Scientist: How does a minibinder grip a site where a strand's backbone needs hydrogen-bond partners and aromatic rings lie among charged side chains? The target is a Nudix hydrolase domain-containing protein.

Target sequence: MNKYYSTNPTFYVGIDCIIFGFSEGEISLLLLKRNFEPAMGEWSLMGGFVQKDESVDDAAKRVLHELTGLENVYMEQVGAFGAVERDPGERVISIAYYALININEYDRKLVQKHNAYWVNMNELPPLIFDHPEMVEKARELMKQKASVEPIGFNLLPKLFTLSQLQSLYEAIYDEPMDKRNFRKRVAEMDYIEKTDKIDKLGSKRGAALYKFNSKAYRKDPKFKL

Starting binder: RRRVYIIATIYFNDEDNGKLRRGRLIYIEDDDDDDDDDARRRLYIILYEDDDGNVIIKPLRPF

Computed backbone of the complex, before any changes:
């Protein structure tokens, strides 16, 4: 073995996933009330360790899949968290990712097995280690990306009302939006398509259902909500 | 001396039917028990309303 490598320390590399969902005007995180060590009984993000035969991105996909059963999920790297004492058990550098999923579309048995729950992002219990720092960074990065790319549709069902879309973006930006200006902007986006279907369950008057056409977006990728 | 905190809105799947339910996460703690601080009880519960309108208390931990 080359002495340059063998005379330097080795580290564990972890993954932590900040998993966003949206329901009833609120953004929530999928968090674990840990039923295993370390830190049994405390709240945490879903995590895992990078294996020798996978990339960091593949490890993040695997960790998310282990919790949710989902594949092809929108994920972004948040960054590396490497403070010396961040993990009291071992020297671990964690690579955090955020994910956007539909709060109604995942393997419920897996989530229950992990003792995981959706918790309102603005009302989090204390999280272990440096997970609170990861959440704050992820929230900031997600907000920035959502302002210039249509990533928010990952948090909605395939068919949605304009009221649902507005509520989502109000929750992302944490501020109210003018309904008239919002609907004018949406009308300028050809890839947000009105369907012939009506949502009567979420509105007494019935509201038109819309869909996001990703192929149409890619032809003219201009987004601003 | 028991303190009760309403911590958060929480969503979970009903074990019987898989329905996503909305509730309130509540943290209950015995404050400053002089007898034994290592045995301090910390309990998380979920309060939610079932389909019939009954208020249900669900423990967060397996009993």

Colleague: The binder pairs its first strand with the target's strand, while its other strands and a loop cover nearby side chains. All structures and outcomes here are computed, not measured.

Scientist: What happens with A8H and E15Q?

Colleague: First-strand A8 rests against target E123, and loop residue E15 grazes target Q112. The variant badly underperforms the start in silico. No reliable binding pose emerges, and neither mutation can be blamed alone.

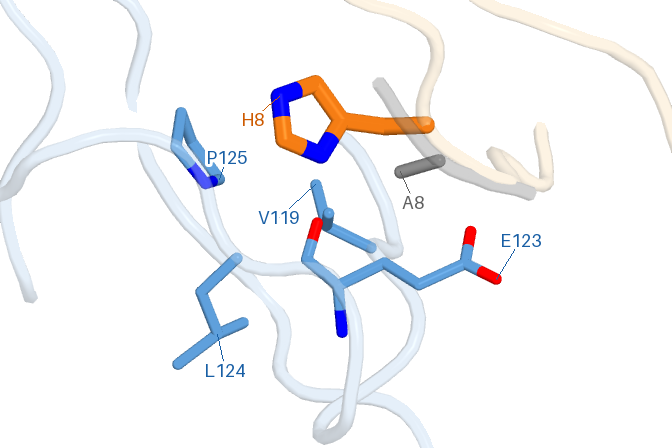
A8H near target V119, E123, L124 and P125, with the old side chain gray, the new one orange and target residues blue. Here and below, any dashes link polar atoms that lie close in one sampled model; the text follows the consensus of the predictions, so the two can differ.

Scientist: And N13Y, on the same strand?

Colleague: N13 hydrogen-bonds to target Y106, touches target R108 and bonds through its backbone to target Q112. Tyrosine underperforms, leaving the pose uncertain. Its ring may be too large for this polar spot.

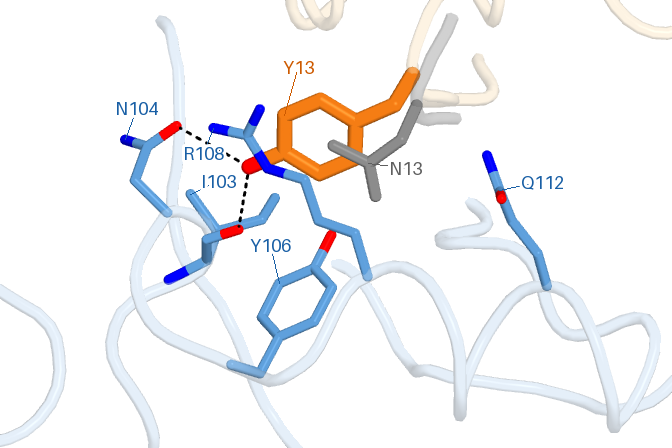
N13Y near target Y106, R108 and Q112.

Scientist: What about Y11I with N13L?

Colleague: Besides N13, this changes first-strand Y11, which lies against target S23, I103 and W118, hydrogen-bonds to target E26 and the S23 backbone, and pairs backbones with W118. The variant underperforms by far and has no dependable pose. Both side chains lose their polar groups, so either could be responsible.

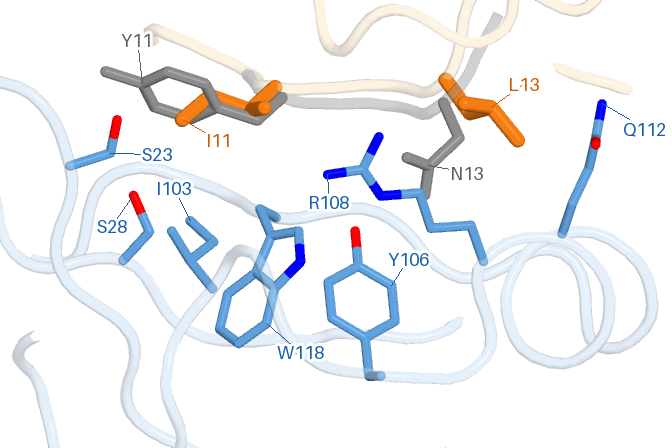
Y11I and N13L near target S23, I103, Y106 and W118.

Scientist: And Y11I alone?

Colleague: This replaces the ring against target W118 but keeps N13. It also underperforms heavily, with no clear pose, so Y11I suffices for a large loss. Isoleucine probably cannot replace the tyrosine's flat surface and hydroxyl together.

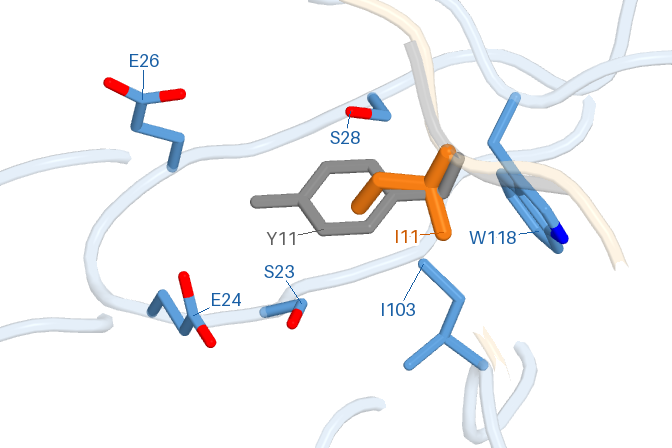
Y11I near target S23, E26, I103 and W118.

Scientist: How do A8E and I10L fare?

Colleague: A8 meets target E123, while its strand neighbor I10 contacts target Y117 and V119. Together the mutations underperform severely, and the binder cannot be placed reliably. Glutamate might repel E123, but leucine's different branching could also matter.

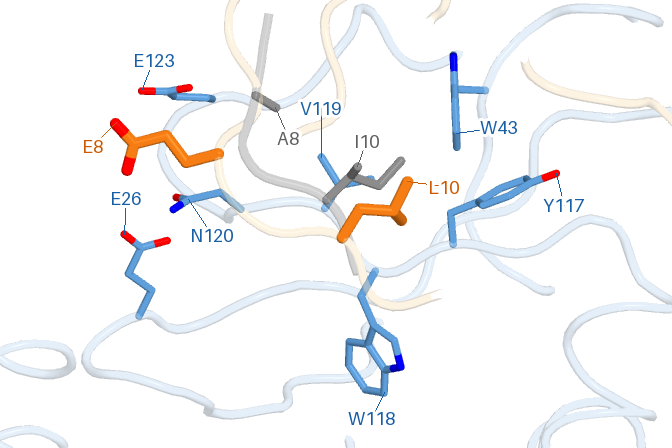
A8E and I10L near target Y117, V119 and E123.

Scientist: What of A8Y with E15S?

Colleague: The old residues touch target E123 and, faintly, Q112. This variant underperforms, without a trustworthy pose. Crowding at binder position 8 is plausible, though E15S clouds that reading.

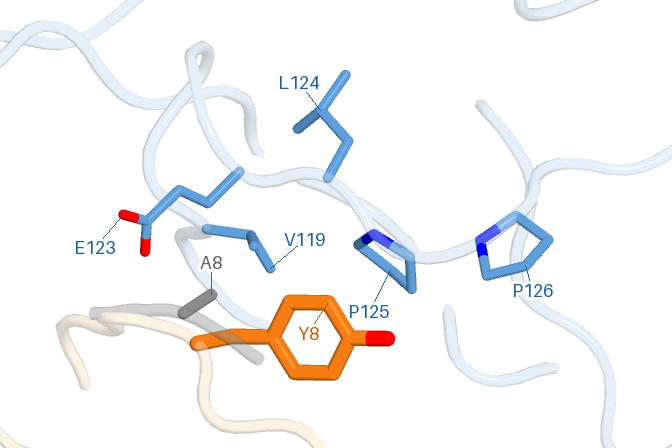
A8Y near target V119, E123 and P125.

Scientist: What does Y44W do?

Colleague: Y44, on the third strand, leans on target K33. Tryptophan outperforms it in silico and is carried forward. It keeps K33 and adds target W43 and P125, while binder N13 gains packing against target Y106. The larger ring likely spans a nonpolar patch that tyrosine leaves uncovered.

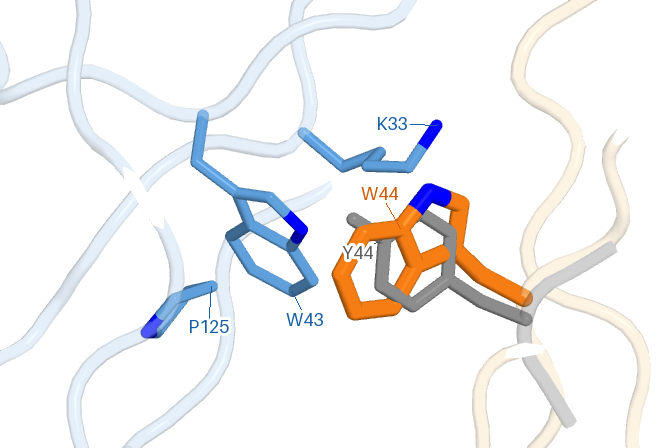
Y44W near target K33, W43 and P125.

Scientist: And L25Y?

Colleague: Second-strand L25 sits against target W43. The variant greatly underperforms the best design so far. With no reliable pose, I can only suggest that a rigid, polar-tipped ring fits poorly in leucine's space.

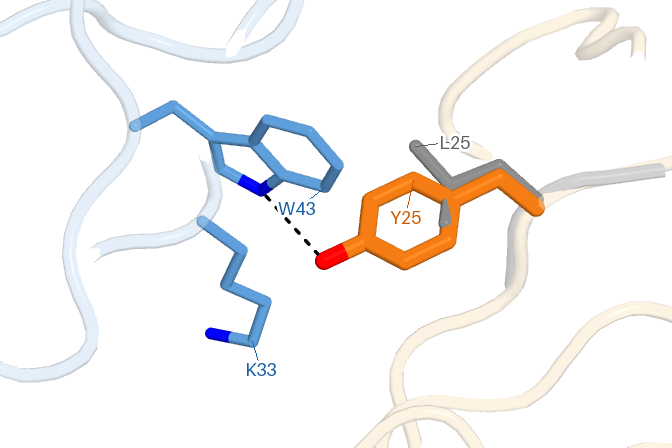
L25Y near target K33 and W43.

Scientist: How about L20F?

Colleague: L20, also on the second strand, contacts target I103. Phenylalanine underperforms by a wide margin, and the pose becomes doubtful. Both residues are hydrophobic, so shape or size is the likelier problem.

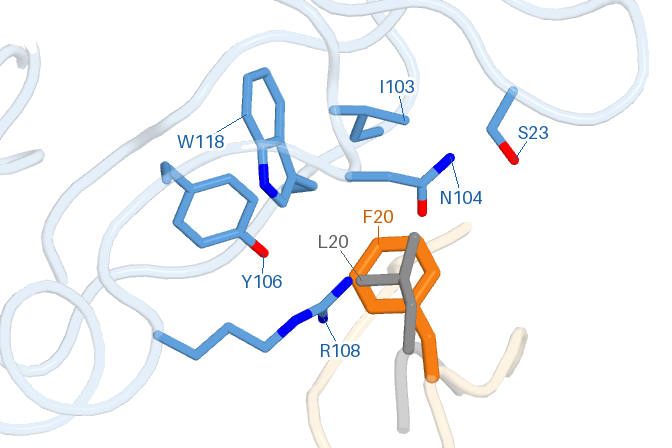
L20F near target I103, Y106 and W118.

Scientist: What comes of G18D?

Colleague: The backbone of second-strand G18 hydrogen-bonds to target R108. Aspartate underperforms. That bond survives, but no salt bridge forms, and binder N13 loses its packing against target Y106. Glycine may allow a backbone shape that aspartate strains.

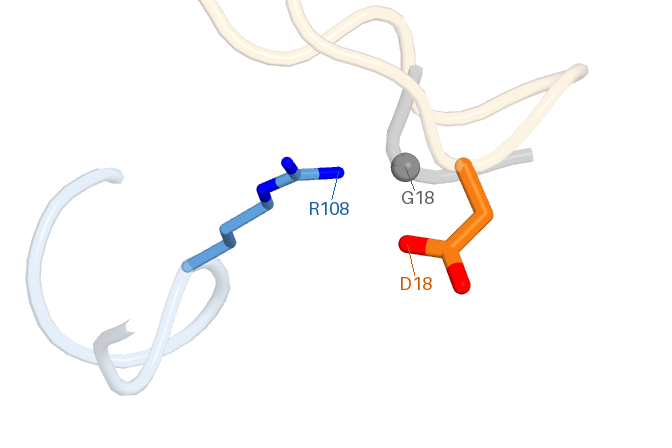
G18D near target R108.

Scientist: And I6H with F63Y?

Colleague: First-strand I6 has no lasting target contact, and F63, in the terminal loop, rests on target M40. The pair outperforms the best design so far, so both mutations join Y44W. H6 has no stable partner either, and Y63 only brushes target N35. These contacts don't explain the gain.

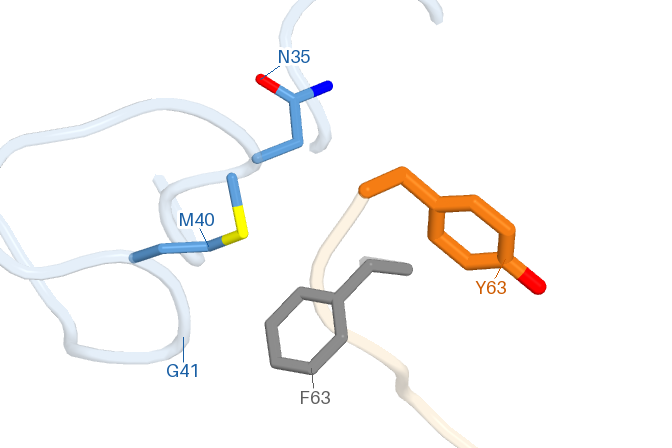
F63Y near target N35, M40 and G41.

Scientist: What about I10V with R61P?

Colleague: I10 lies against target Y117 and V119, and loop residue R61 bonds through its backbone to target N115. This variant outperforms in silico, and both mutations are kept. V10 only skims target Y117, W118 and V119, while P61 retains the N115 bond. Binder L60 and P62 gain backbone hydrogen bonds to target K33, which L60 also presses against. Proline may stiffen the loop in a useful shape, but its effect cannot be separated from valine's.

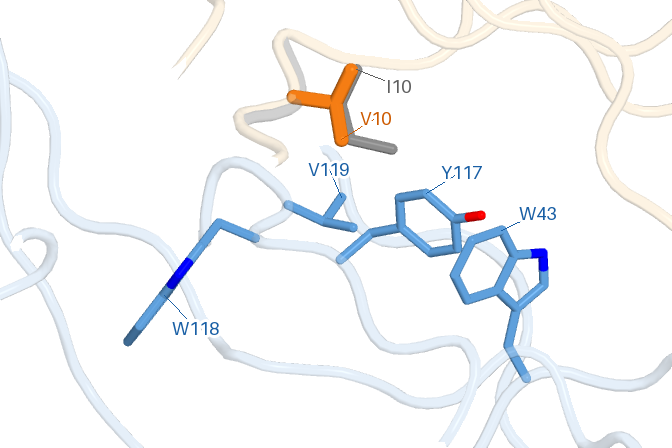
I10V near target Y117, W118 and V119.

Scientist: How does L20T do?

Colleague: It replaces the leucine against target I103, and it underperforms. T20 hydrogen-bonds to target R108 instead, and binder Y11 loses its bond to target E26. Taken with L20F, this suggests the spot suits a medium-sized aliphatic side chain.

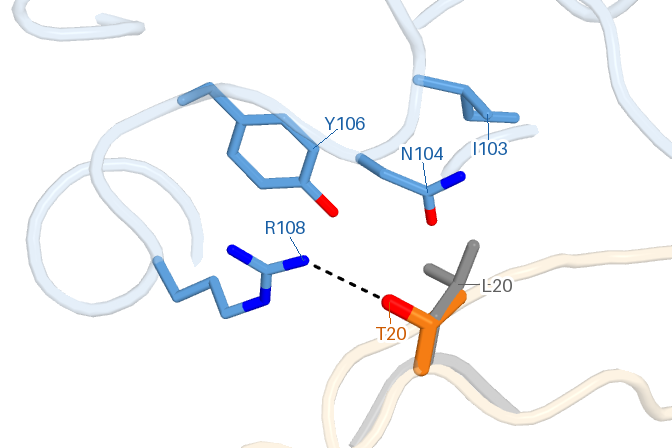
L20T near target I103, Y106 and R108.

Scientist: And R22P with R24V?

Colleague: On the binder's second strand, R22 forms salt bridges with target E24 and E26, and R24 grazes target E123. The combination underperforms. Neither new residue holds a contact, binder Y11 loses its bonds to target S23 and E26, and binder L60 loses its bond to target K33. New contacts from binder H6, T9 and N13 apparently don't compensate. Proline, lacking a backbone NH, may disturb the strand, though R24V could contribute.

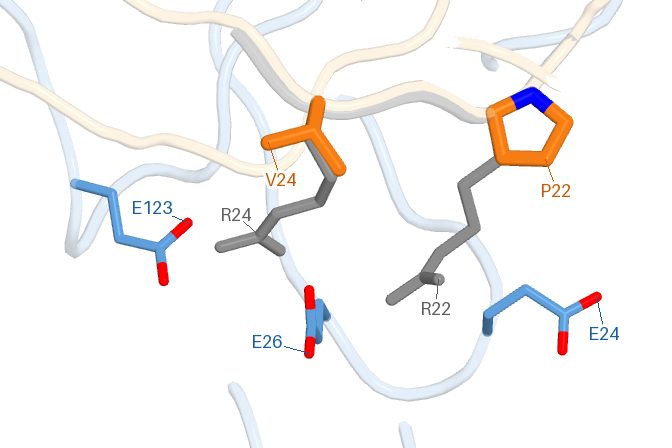
R22P and R24V near target E24, E26 and E123.

Scientist: What about R22V alone?

Colleague: It removes the same arginine bridging target E24 and E26. The variant performs about level with the best design so far and is not kept. V22 makes no persistent contact, and binder Y11 trades its E26 bond for packing against target E24. The salt bridges therefore look dispensable, at least with a strand-friendly replacement.

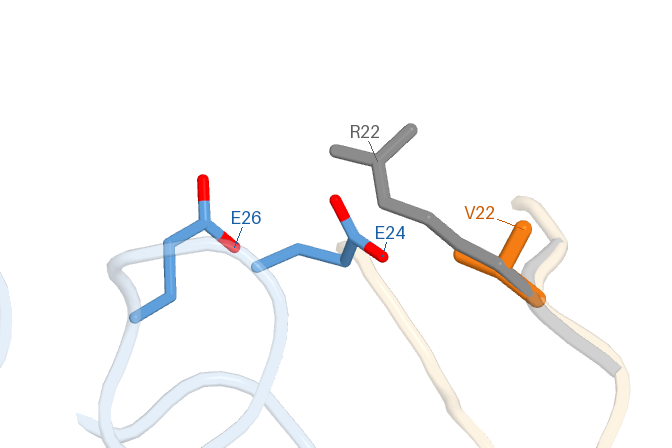
R22V near target E24 and E26.

Scientist: And G18Q?

Colleague: In the best design so far, G18 only brushes target R108. Glutamine underperforms. It makes the same faint contact, while binder N13 and P62 lose packing against target Y106 and R34 respectively, and binder L60 loses its bond to target K33. As with aspartate, adding a side chain may shift the backbone.

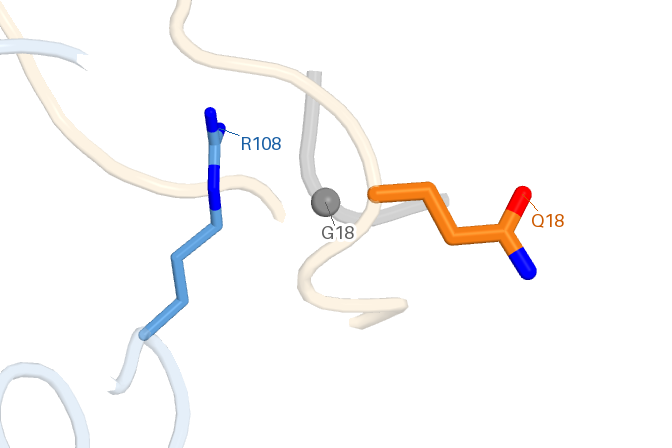
G18Q near target R108.

Scientist: What happens with A8Q and F12R?

Colleague: A8 touches target E123, and first-strand F12 lies on target Y117. The variant underperforms drastically, with no credible pose. Trading an aromatic contact for a charge could be costly, as could enlarging A8.

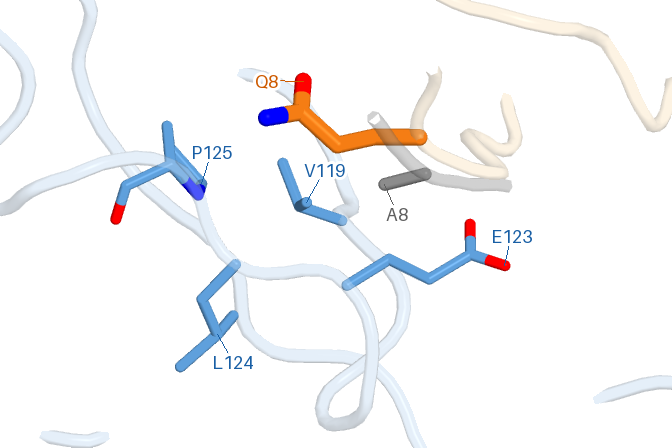
A8Q near target V119, E123, L124 and P125.

Scientist: Which design is best overall?

Colleague: The one carrying I6H, I10V, Y44W, R61P and F63Y. It far outperforms the start in silico, and its interface is predicted with confidence.

Final binder: RRRVYHIATVYFNDEDNGKLRRGRLIYIEDDDDDDDDDARRRLWIILYEDDDGNVIIKPLPPY

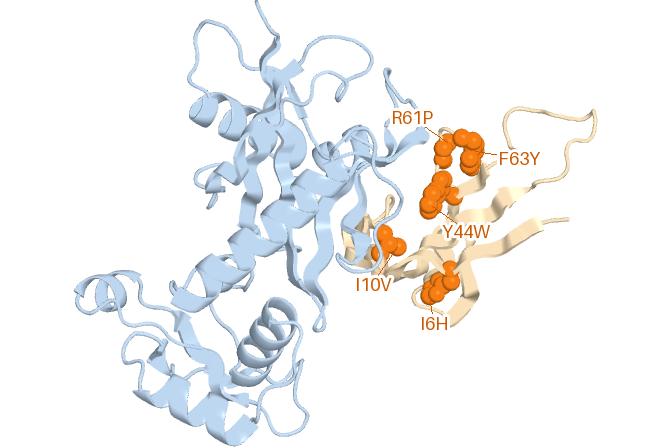
The final complex, with the target pale blue, the binder pale orange and side chains that differ from the start as orange spheres.

Scientist: So what does this target want from a binder?

Colleague: The predictions favor a strand whose T9 and Y11 pair backbones with target N120 and W118. That strand offers tyrosine at 11 to target S23, I103 and W118, and a small polar asparagine at 13 to target Y106. They also favor tryptophan at 44 across target K33, W43 and P125, and leucines at 20 and 25 against target I103 and W43. Binder F12, I46 and L60 cover target Y117, and the terminal loop offers its backbone to target K33 and N115, though no variant isolates those contributions.

They disfavor aromatic replacements at binder positions 13, 20 and 25, threonine at 20, isoleucine at 11 and giving up glycine at 18. Larger residues at 8 and proline at 22 are suspect, but only from paired mutations. The positive charge at 22 appears optional.